Trial by trial: redesigning a small helical binder for the YhcG N-terminal domain

The target is the YhcG N-terminal domain-containing protein from Bacteria.

Target sequence: MSPTNPVSIQYASLLADIKQRIRHSQTKAWLSVNAELIRLYWEIGALIDARQRQEGWGTGVIPRLARDLHNELPEEKGFSERNIKRMLAFYRAYPTLEFVPLTVAQTEPSAEPSGKVPQPAALFTTGLIQALPWGHHALLMEKVKETDARQWYMRAAVEHGWSRSVLLMQIQSAAHVRQGQATSNALEQGTRRDTHLAGFGDAALGATGQSV
Starting binder sequence: DELEIIEAIIKALEKQIKTLKKIRAEASKSGNPDLAEMIDKIIKKLEAILKFFKAQRRAEKREEEEEEQ

Folding the sequences together gives this model.
């Protein structure tokens, strides 16, 4: 007589479990793609830094190659001169970065320090750096110069799933001084959405746009 | 040396593309075609950039050979 109550409850529970397993797999895969693109940009920044120290500031090889690439492939913004300068700044901000296999657990504040990094916060920051899209890093390097504040925003952005737009708004309102109470309300509105995934594709290749 | 920088960029791009191809294959095996398609678009963009740098390497090698004549 009531075939819909027990069957529909069990069916809804099964669907929720399947959807959760799919979302977990997609999140891990997206974080892995992001980490690889962040590594590429870091490595390019390291190459540029080494060349500039070797030859001084006068050489125009990298800017010339970037302009020629832009002329040949105008839709590829990942290697624009502006984005290459961001790669250099990124490497110089984090020159001892060690890339490790990324898991969701590594973005949690339970990391234990190892003896091979200089400070315990460096390992924690490494996981945060790999988890953030390139557009977030570009914004932080431009707007947040102080190291402790930048680390605070990286942690908050990962914990709360902030889009690039939300991150900018929090920076403009100096959320790190207020200690985050307003961000809890913003998180309640934006959690469980694909905030990390929404900015992922454009930001990962150097585009500065927001995904809609 | 310009050739040295171009070679280093080519090697970094080749390493990145190889790794992304592995992740794409894993996404396809786990039944995630939307992720695999997005990774494929990223790979294609990096391959176009790699082709550009390989052409620059070829041009730079020709220029060095002509200067030695």
């Amino acid at each position: 007589m009531s075939p819909t109550n027990p069957v529909s409850i069990q069916y809804a529970s099964l669907l929720a479990d399947i959807k959760q397993r799919i979302r977990h797999s997609q999140t891990k895969a997206w974080l892995s793609v992001n980490a690889e693109l962040i590594r590429l940009y870091w490595e390019i920044g390291a190459l540029i830094d080494a060349r500039q120290r070797q030859e001084g500031w006068g050489t125009g090889v990298i800017p010339r190659l970037a302009r020629d690439l832009h002329n040949e492939l105008p839709e590829e913004k990942g290697f624009s001169e502006r984005n290459i300068k961001r790669m250099l700044a990124f490497y110089r901000a984090y020159p001892t970065l060690e890339f490790v296999p990324l898991t969701v657990a590594q973005t949690e504040p339970s990391a234990e320090p190892s003896g091979k990094v200089p400070q315990p916060a460096a390992l924690f920051t490494t996981g945060l750096i790999q988890a953030l899209p390139w557009g977030h890093h570009a914004l932080l390097m431009e707007k947040v110069k102080e190291t402790d504040a930048r680390q605070w925003y990286m942690r908050a952005a990962v914990e709360h799933g902030w889009s690039r737009s939300v991150l900018l708004m929090q920076i403009q309102s100096a959320a790190h001084v207020r200690q985050g109470q307003a961000t809890s309300n913003a998180l309640e509105q934006g959690t469980r959405r694909d905030t990390h995934l929404a900015g992922f594709g454009d930001a990962a290749l150097g585009a500065t746009g927001q995904s809609v | 040396d310009e050739l040295e920088i171009i070679e280093a960029i080519i090697k970094a791009l080749e390493k990145q593309i190889k790794t992304l191809k592995k992740i794409r294959a894993e996404a396809s095996k786990s039944g995630n075609p939307d992720l695999a398609e997005m990774i494929d678009k990223i790979i294609k963009k990096l391959e176009a950039i790699l082709k550009f740098f390989k052409a620059q390497r070829r041009a730079e090698k020709r220029e060095e050979e002509e200067e030695e004549q």

Everything below, from the shapes of the complexes to the effect of each swap on binding, was computed; none of it was measured.

1. Binder residue Q16 sits in helix 1, where its side chain hydrogen-bonds to E36 of the target, both to the side chain and to the backbone, and packs against E36 and L40. What happens if it becomes a longer, positively charged arginine, Q16R?

Prediction: Q16R is predicted to be very helpful, and it becomes the best design so far. The hydrogen bonds to E36 give way to salt bridges with two target acids, E36 and E43, while the side chain still packs on L40. It also comes close to the target's R39, a like charge that should count against it. The likely reason for the gain is that a positive charge suits a spot with two acids within reach. Nearby, the binder's K15 gives up its own salt bridge with E43, so R16 seems to take over that partner.

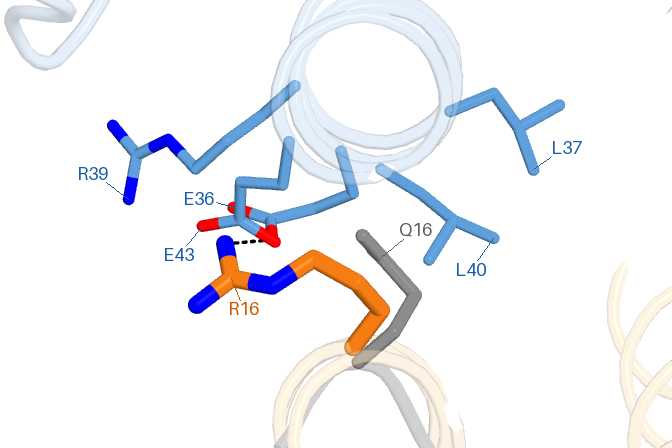
Close-up of Q16R, with the old side chain in gray, the new one in orange and target residues including E36, R39, L40 and E43 in blue. In every panel, a dashed line is a polar contact in that particular model; the discussion ignores those that don't recur across predictions.

2. L20 is also in helix 1, one turn on from R16, and it packs on V33 and E36 of the target. Methionine is greasy too, and similar in size. Can it stand in, as L20M?

Prediction: L20M is predicted to be very harmful, so L20 stays. The model no longer settles on a dependable way for the binder to sit, which leaves no new contacts to compare with the old ones. Since methionine is also nonpolar, loss of greasiness is an unlikely cause. Shape is a better guess: leucine is branched and compact, while methionine is a longer, unbranched chain.

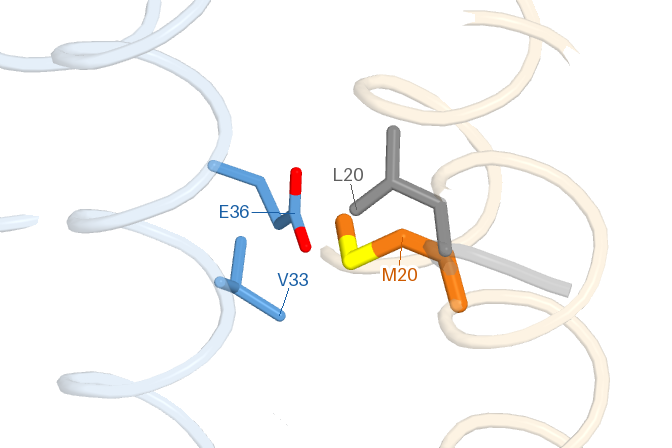
Close-up of L20M beside target residues V33 and E36.

3. The same position can be tested with a polar side chain. What does glutamine do there, as L20Q?

Prediction: computed binding goes down sharply, and the best design so far is unchanged. Again the predicted complex loses its settled arrangement, so the contacts with V33 and E36 cannot be traced into the variant. Glutamine's polarity may hurt beside V33, but methionine did about as badly without being polar. What the two replacements share is an unbranched chain, which hints that this spot depends on leucine's shape.

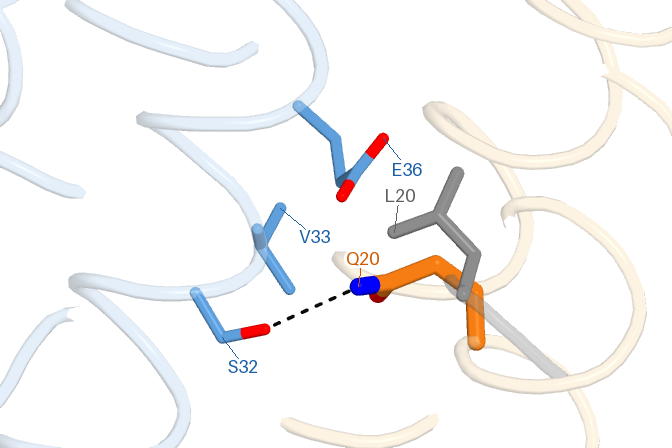
Close-up of L20Q, with target residues S32, V33 and E36.

4. Over in helix 2, K45 rests against the target's E76. Arginine keeps the positive charge but carries it on a larger, flatter head group. Does K45R change anything?

Prediction: a large predicted gain, and K45R joins Q16R in the best design so far. Where the lysine only packed on E76, R45 forms a salt bridge with it and also packs on L205, in a loop of the target. Arginine probably suits this place because it can pair with an acid and still lay part of its long chain on a greasy neighbor. One contact is lost elsewhere, the salt bridge between the binder's E4 and the target's R51, but the overall forecast is still much better.

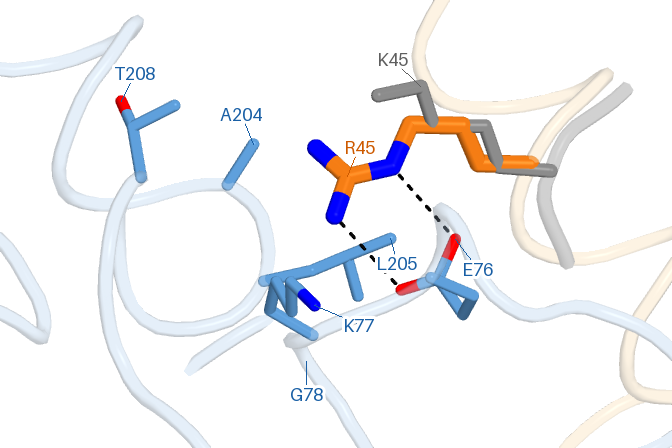
Close-up of K45R, with target residues including E76, G78, A204 and L205.

5. N32 lies in the loop joining the two helices, against the target's Q26. Would a greasy side chain, N32L, grip better?

Prediction: N32L is predicted to be very harmful and is dropped. The leucine actually touches more of the target, packing on S25 as well as Q26. Both of those residues are polar, though, so a greasy side chain probably gains little from them. In helix 2, the binder's M38 also loses its contact with the target's W30. An extra neighbor is no help if its chemistry is a poor match.

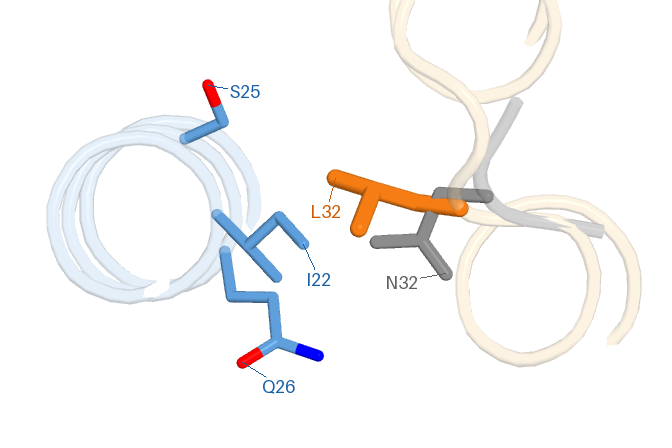
Close-up of N32L, with target residues I22, S25 and Q26.

6. At the start of helix 1, E2 packs on V61 and forms a salt bridge with R64 of the target. What if the charge is traded for a greasy chain, E2M?

Prediction: E2M is predicted to be harmless, with no real change either way, so E2 is kept. The methionine gives up the salt bridge with R64, holds on to V61 and adds a contact with L65. The charged and the greasy contact may roughly cancel out: this patch offers the binder both a positive charge and nonpolar surface.

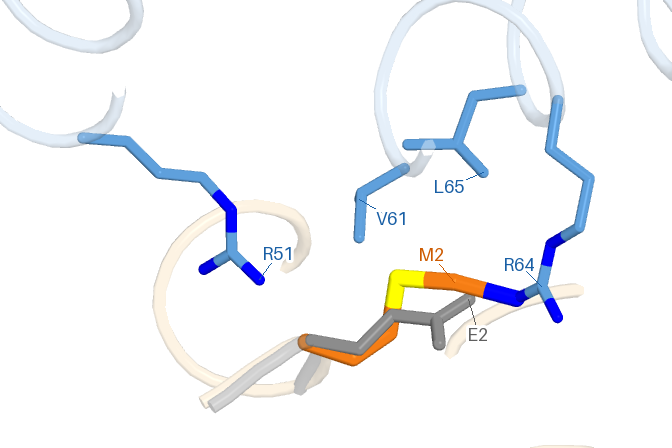
Close-up of E2M, with target residues R51, V61, R64 and L65.

7. L35, early in helix 2, packs on the target's Q26 and W30. Does the longer, more flexible methionine, L35M, do as well?

Prediction: predicted affinity stays about level, and L35 remains in place. M35 keeps both contacts and reaches two more residues, A29 and L197. Meanwhile the binder's N32 gains a hydrogen bond to S25, and M38 shifts its packing from W30 to F200. So there are more contacts on paper without a better forecast. One greasy side chain replacing another of similar size may explain why so little changes.

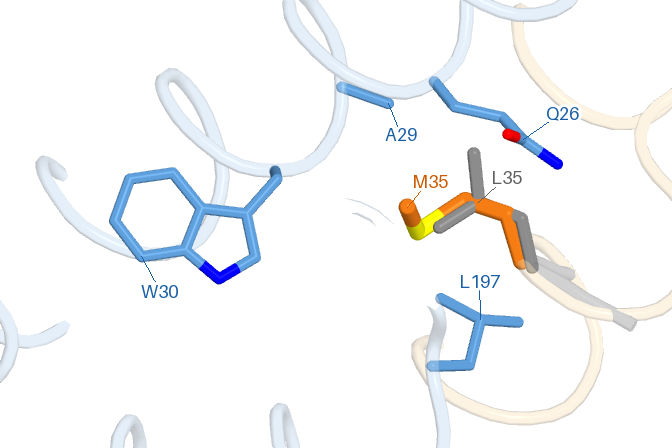
Close-up of L35M, with target residues Q26, A29, W30 and L197.

8. I42, midway along helix 2, packs on L37 of the target. Valine has the same branched shape with one carbon fewer. Is I42V close enough?

Prediction: computed binding goes down, a plain loss though not among the largest, and I42 stays. The listed contact is the same before and after, since V42 still packs on L37. The contacts alone therefore don't account for the drop. The shorter side chain probably covers a little less greasy surface.

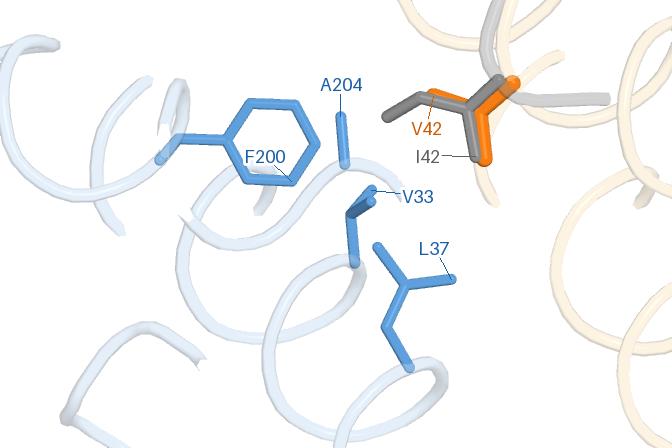
Close-up of I42V, with target residues V33, L37, F200 and A204.

9. A8 is a small residue in helix 1 that packs on L47 of the target. Can the spot take a bulkier greasy side chain, A8V?

Prediction: a large predicted loss, and A8 is retained. On contacts alone this is a puzzle: V8 still packs on L47, the binder's E4 regains its salt bridge with R51, and I5 picks up V61. Nothing listed is lost. One possible reason is that the helix sits close to the target here and leaves little room for added bulk, but the contacts don't show that directly.

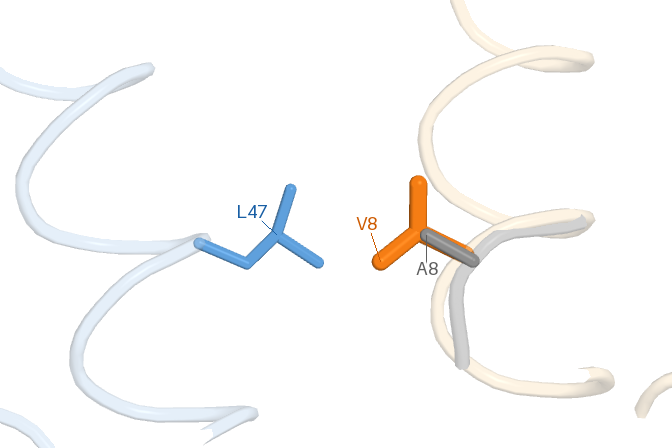
Close-up of A8V beside target residue L47.

10. Further along helix 1, I23 packs on S32 and V33 of the target. What does histidine, a polar ring, do in its place, as I23H?

Prediction: predicted affinity falls steeply, and the best design so far keeps I23. The model finds no reliable placement for this variant, so there are no new contacts to read. Isoleucine offers V33 a purely greasy surface; histidine is more polar and differently shaped, which probably makes it a poor substitute.

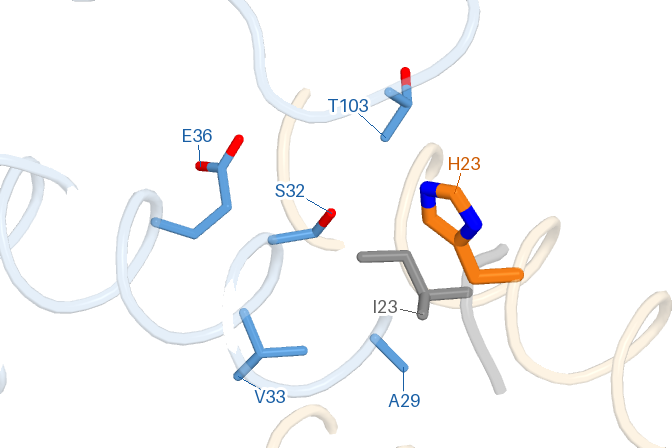
Close-up of I23H, with target residues including A29, S32, V33 and E36.

11. M38, in helix 2, packs on the target's W30. Tyrosine would bring an aromatic ring and a hydroxyl group. Does M38Y improve on it?

Prediction: M38Y is predicted to be harmless, neither a gain nor a loss, so M38 is kept. The tyrosine still packs on W30, and its side chain adds a hydrogen bond to the backbone of F200. That extra bond doesn't lift the forecast, and the contacts don't say why. The position seems to accept either a flexible greasy chain or a larger aromatic one.

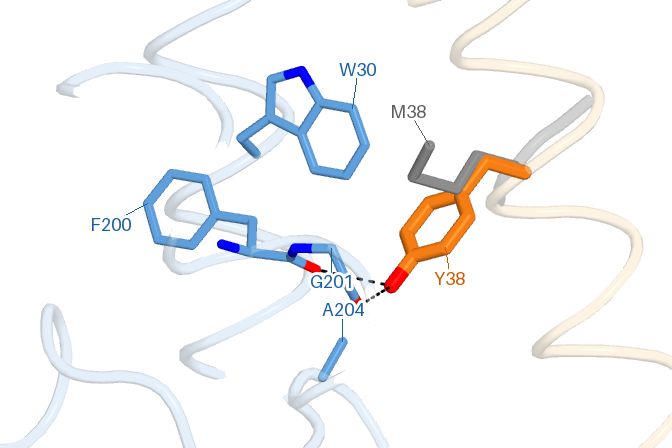
Close-up of M38Y, with target residues W30, F200, G201 and A204.

12. Back at E2, there is a subtler option: keep the negative charge but shorten the side chain. What does E2D do?

Prediction: computed binding is essentially unchanged, and E2 stays. The aspartate keeps its packing on V61 but changes partners, giving up the salt bridge with R64 for one with R51. It also lies near the target's E55, a like charge. Swapping one arginine for another may explain the level result. With E2M also level, this end of the helix looks tolerant.

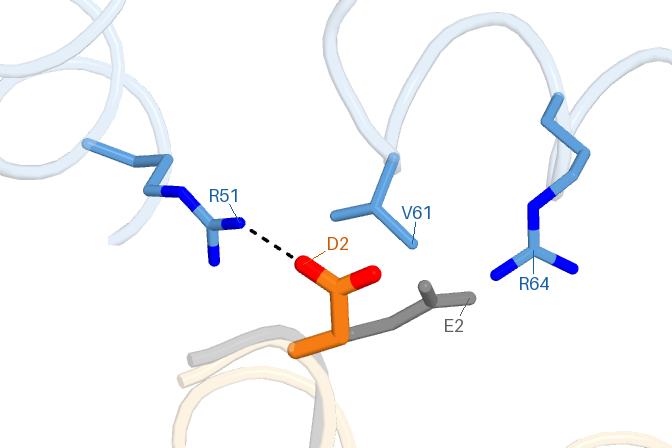
Close-up of E2D, with target residues R51, V61 and R64.

13. F53, in the later part of helix 2, packs on L65 of the target. Can a small, partly polar side chain take over, as F53T?

Prediction: F53T is predicted to be very harmful, and F53 is kept. The threonine makes only slight contact with L65. In helix 1, I5 and I6 both gain packing on V61, yet that doesn't make up the difference. The likely reason is the loss of a large aromatic side chain that covered a greasy residue.

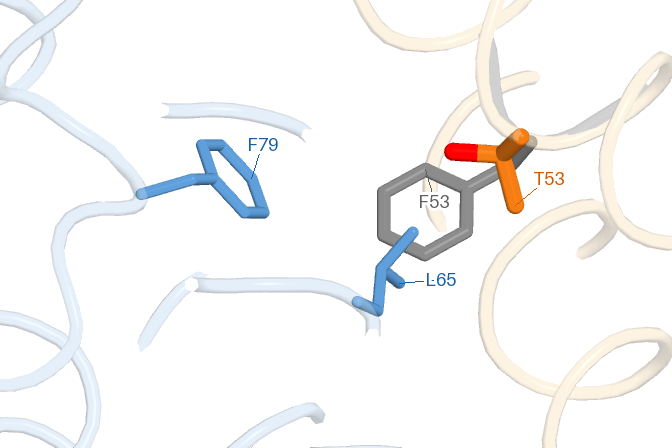
Close-up of F53T, with target residues L65 and F79.

14. Its neighbor F52 packs on D68, L69 and E72 of the target. What happens when that ring is cut back to serine, F52S?

Prediction: a large predicted loss, and F52 remains. Serine keeps only the contact with E72. Packing also disappears elsewhere in helix 2: L35 and M38 both lose W30, and Q56 loses L65. A small polar side chain probably can't fill the space the ring took up, and the wider losses suggest that the whole helix sits less snugly.

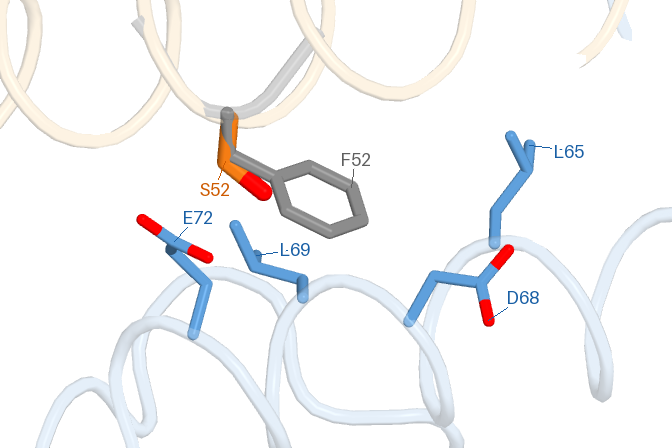
Close-up of F52S, with target residues L65, D68, L69 and E72.

15. S30, near the end of helix 1, has no steady contact with the target. Can a longer, charged side chain find one, as S30E?

Prediction: predicted affinity holds steady, so S30 is left alone. E30 does reach the target, forming a hydrogen bond to S25, and E4 regains its salt bridge with R51. Neither shifts the forecast noticeably. Polar contacts at the rim of an interface often add little, because water can satisfy the same groups.

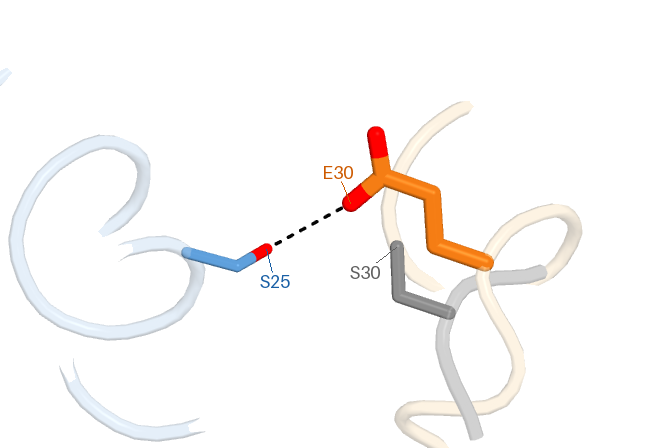
Close-up of S30E beside target residue S25.

16. I9, in helix 1, makes only a faint contact with the target's L47. Would the much larger tryptophan, I9W, reach further?

Prediction: I9W is predicted to be very harmful, and I9 stays. The model has no trustworthy position for the altered binder, so no new contacts can be read. Tryptophan is far bulkier than isoleucine, and the likeliest explanation is that it doesn't fit here.

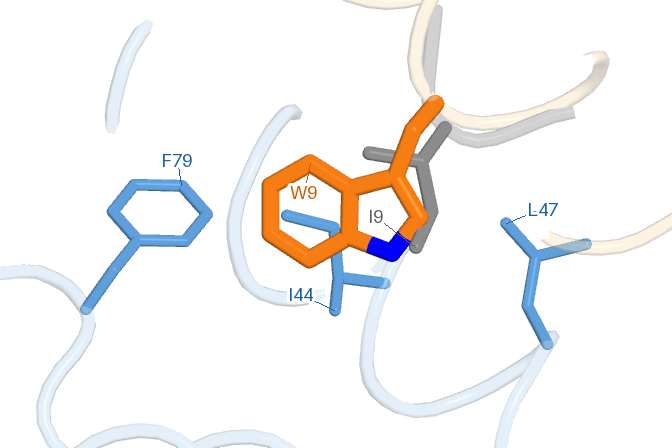
Close-up of I9W, with the variant laid onto the earlier design's pose, beside target residues I44, L47 and F79.

The best design overall is the starting binder with two swaps, Q16R/K45R, and its forecast is far better than the start's.

Final binder sequence: DELEIIEAIIKALEKRIKTLKKIRAEASKSGNPDLAEMIDKIIKRLEAILKFFKAQRRAEKREEEEEEQ

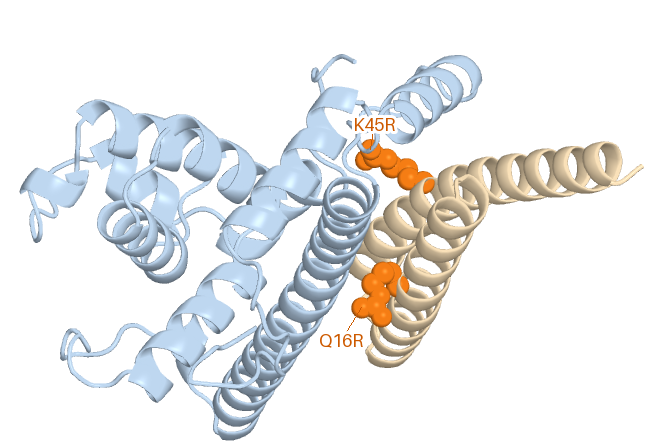
The whole final complex, with the target in pale blue, the binder in pale orange and the side chains that differ from the start as orange spheres.

What this target wants from a binder

The predictions favor a two-helix binder with a greasy core and well-placed positive charges. In helix 1, keep leucine at 20, facing V33 and E36, since neither methionine nor glutamine could replace it, and isoleucine at 23, facing S32 and V33. In helix 2, keep large aromatic side chains at 52 and 53, over D68, L69, E72 and L65, and the full size of isoleucine at 42, against L37.

Arginine is favored at 16, near E36 and E43, and at 45, near E76 and L205. Each swap was a large predicted gain when added alone to the best design of its moment.

Some positions are forgiving. Position 2 accepts glutamate, aspartate or methionine; 35 accepts leucine or methionine; 38 accepts methionine or tyrosine; and 30 accepts serine or glutamate.

What to avoid is added bulk at 8 and 9, near L47, a greasy side chain at loop position 32, beside S25 and Q26, and small polar replacements for the two phenylalanines. More contacts did not reliably mean a better forecast, so judge a new contact by its chemistry and by what it displaces.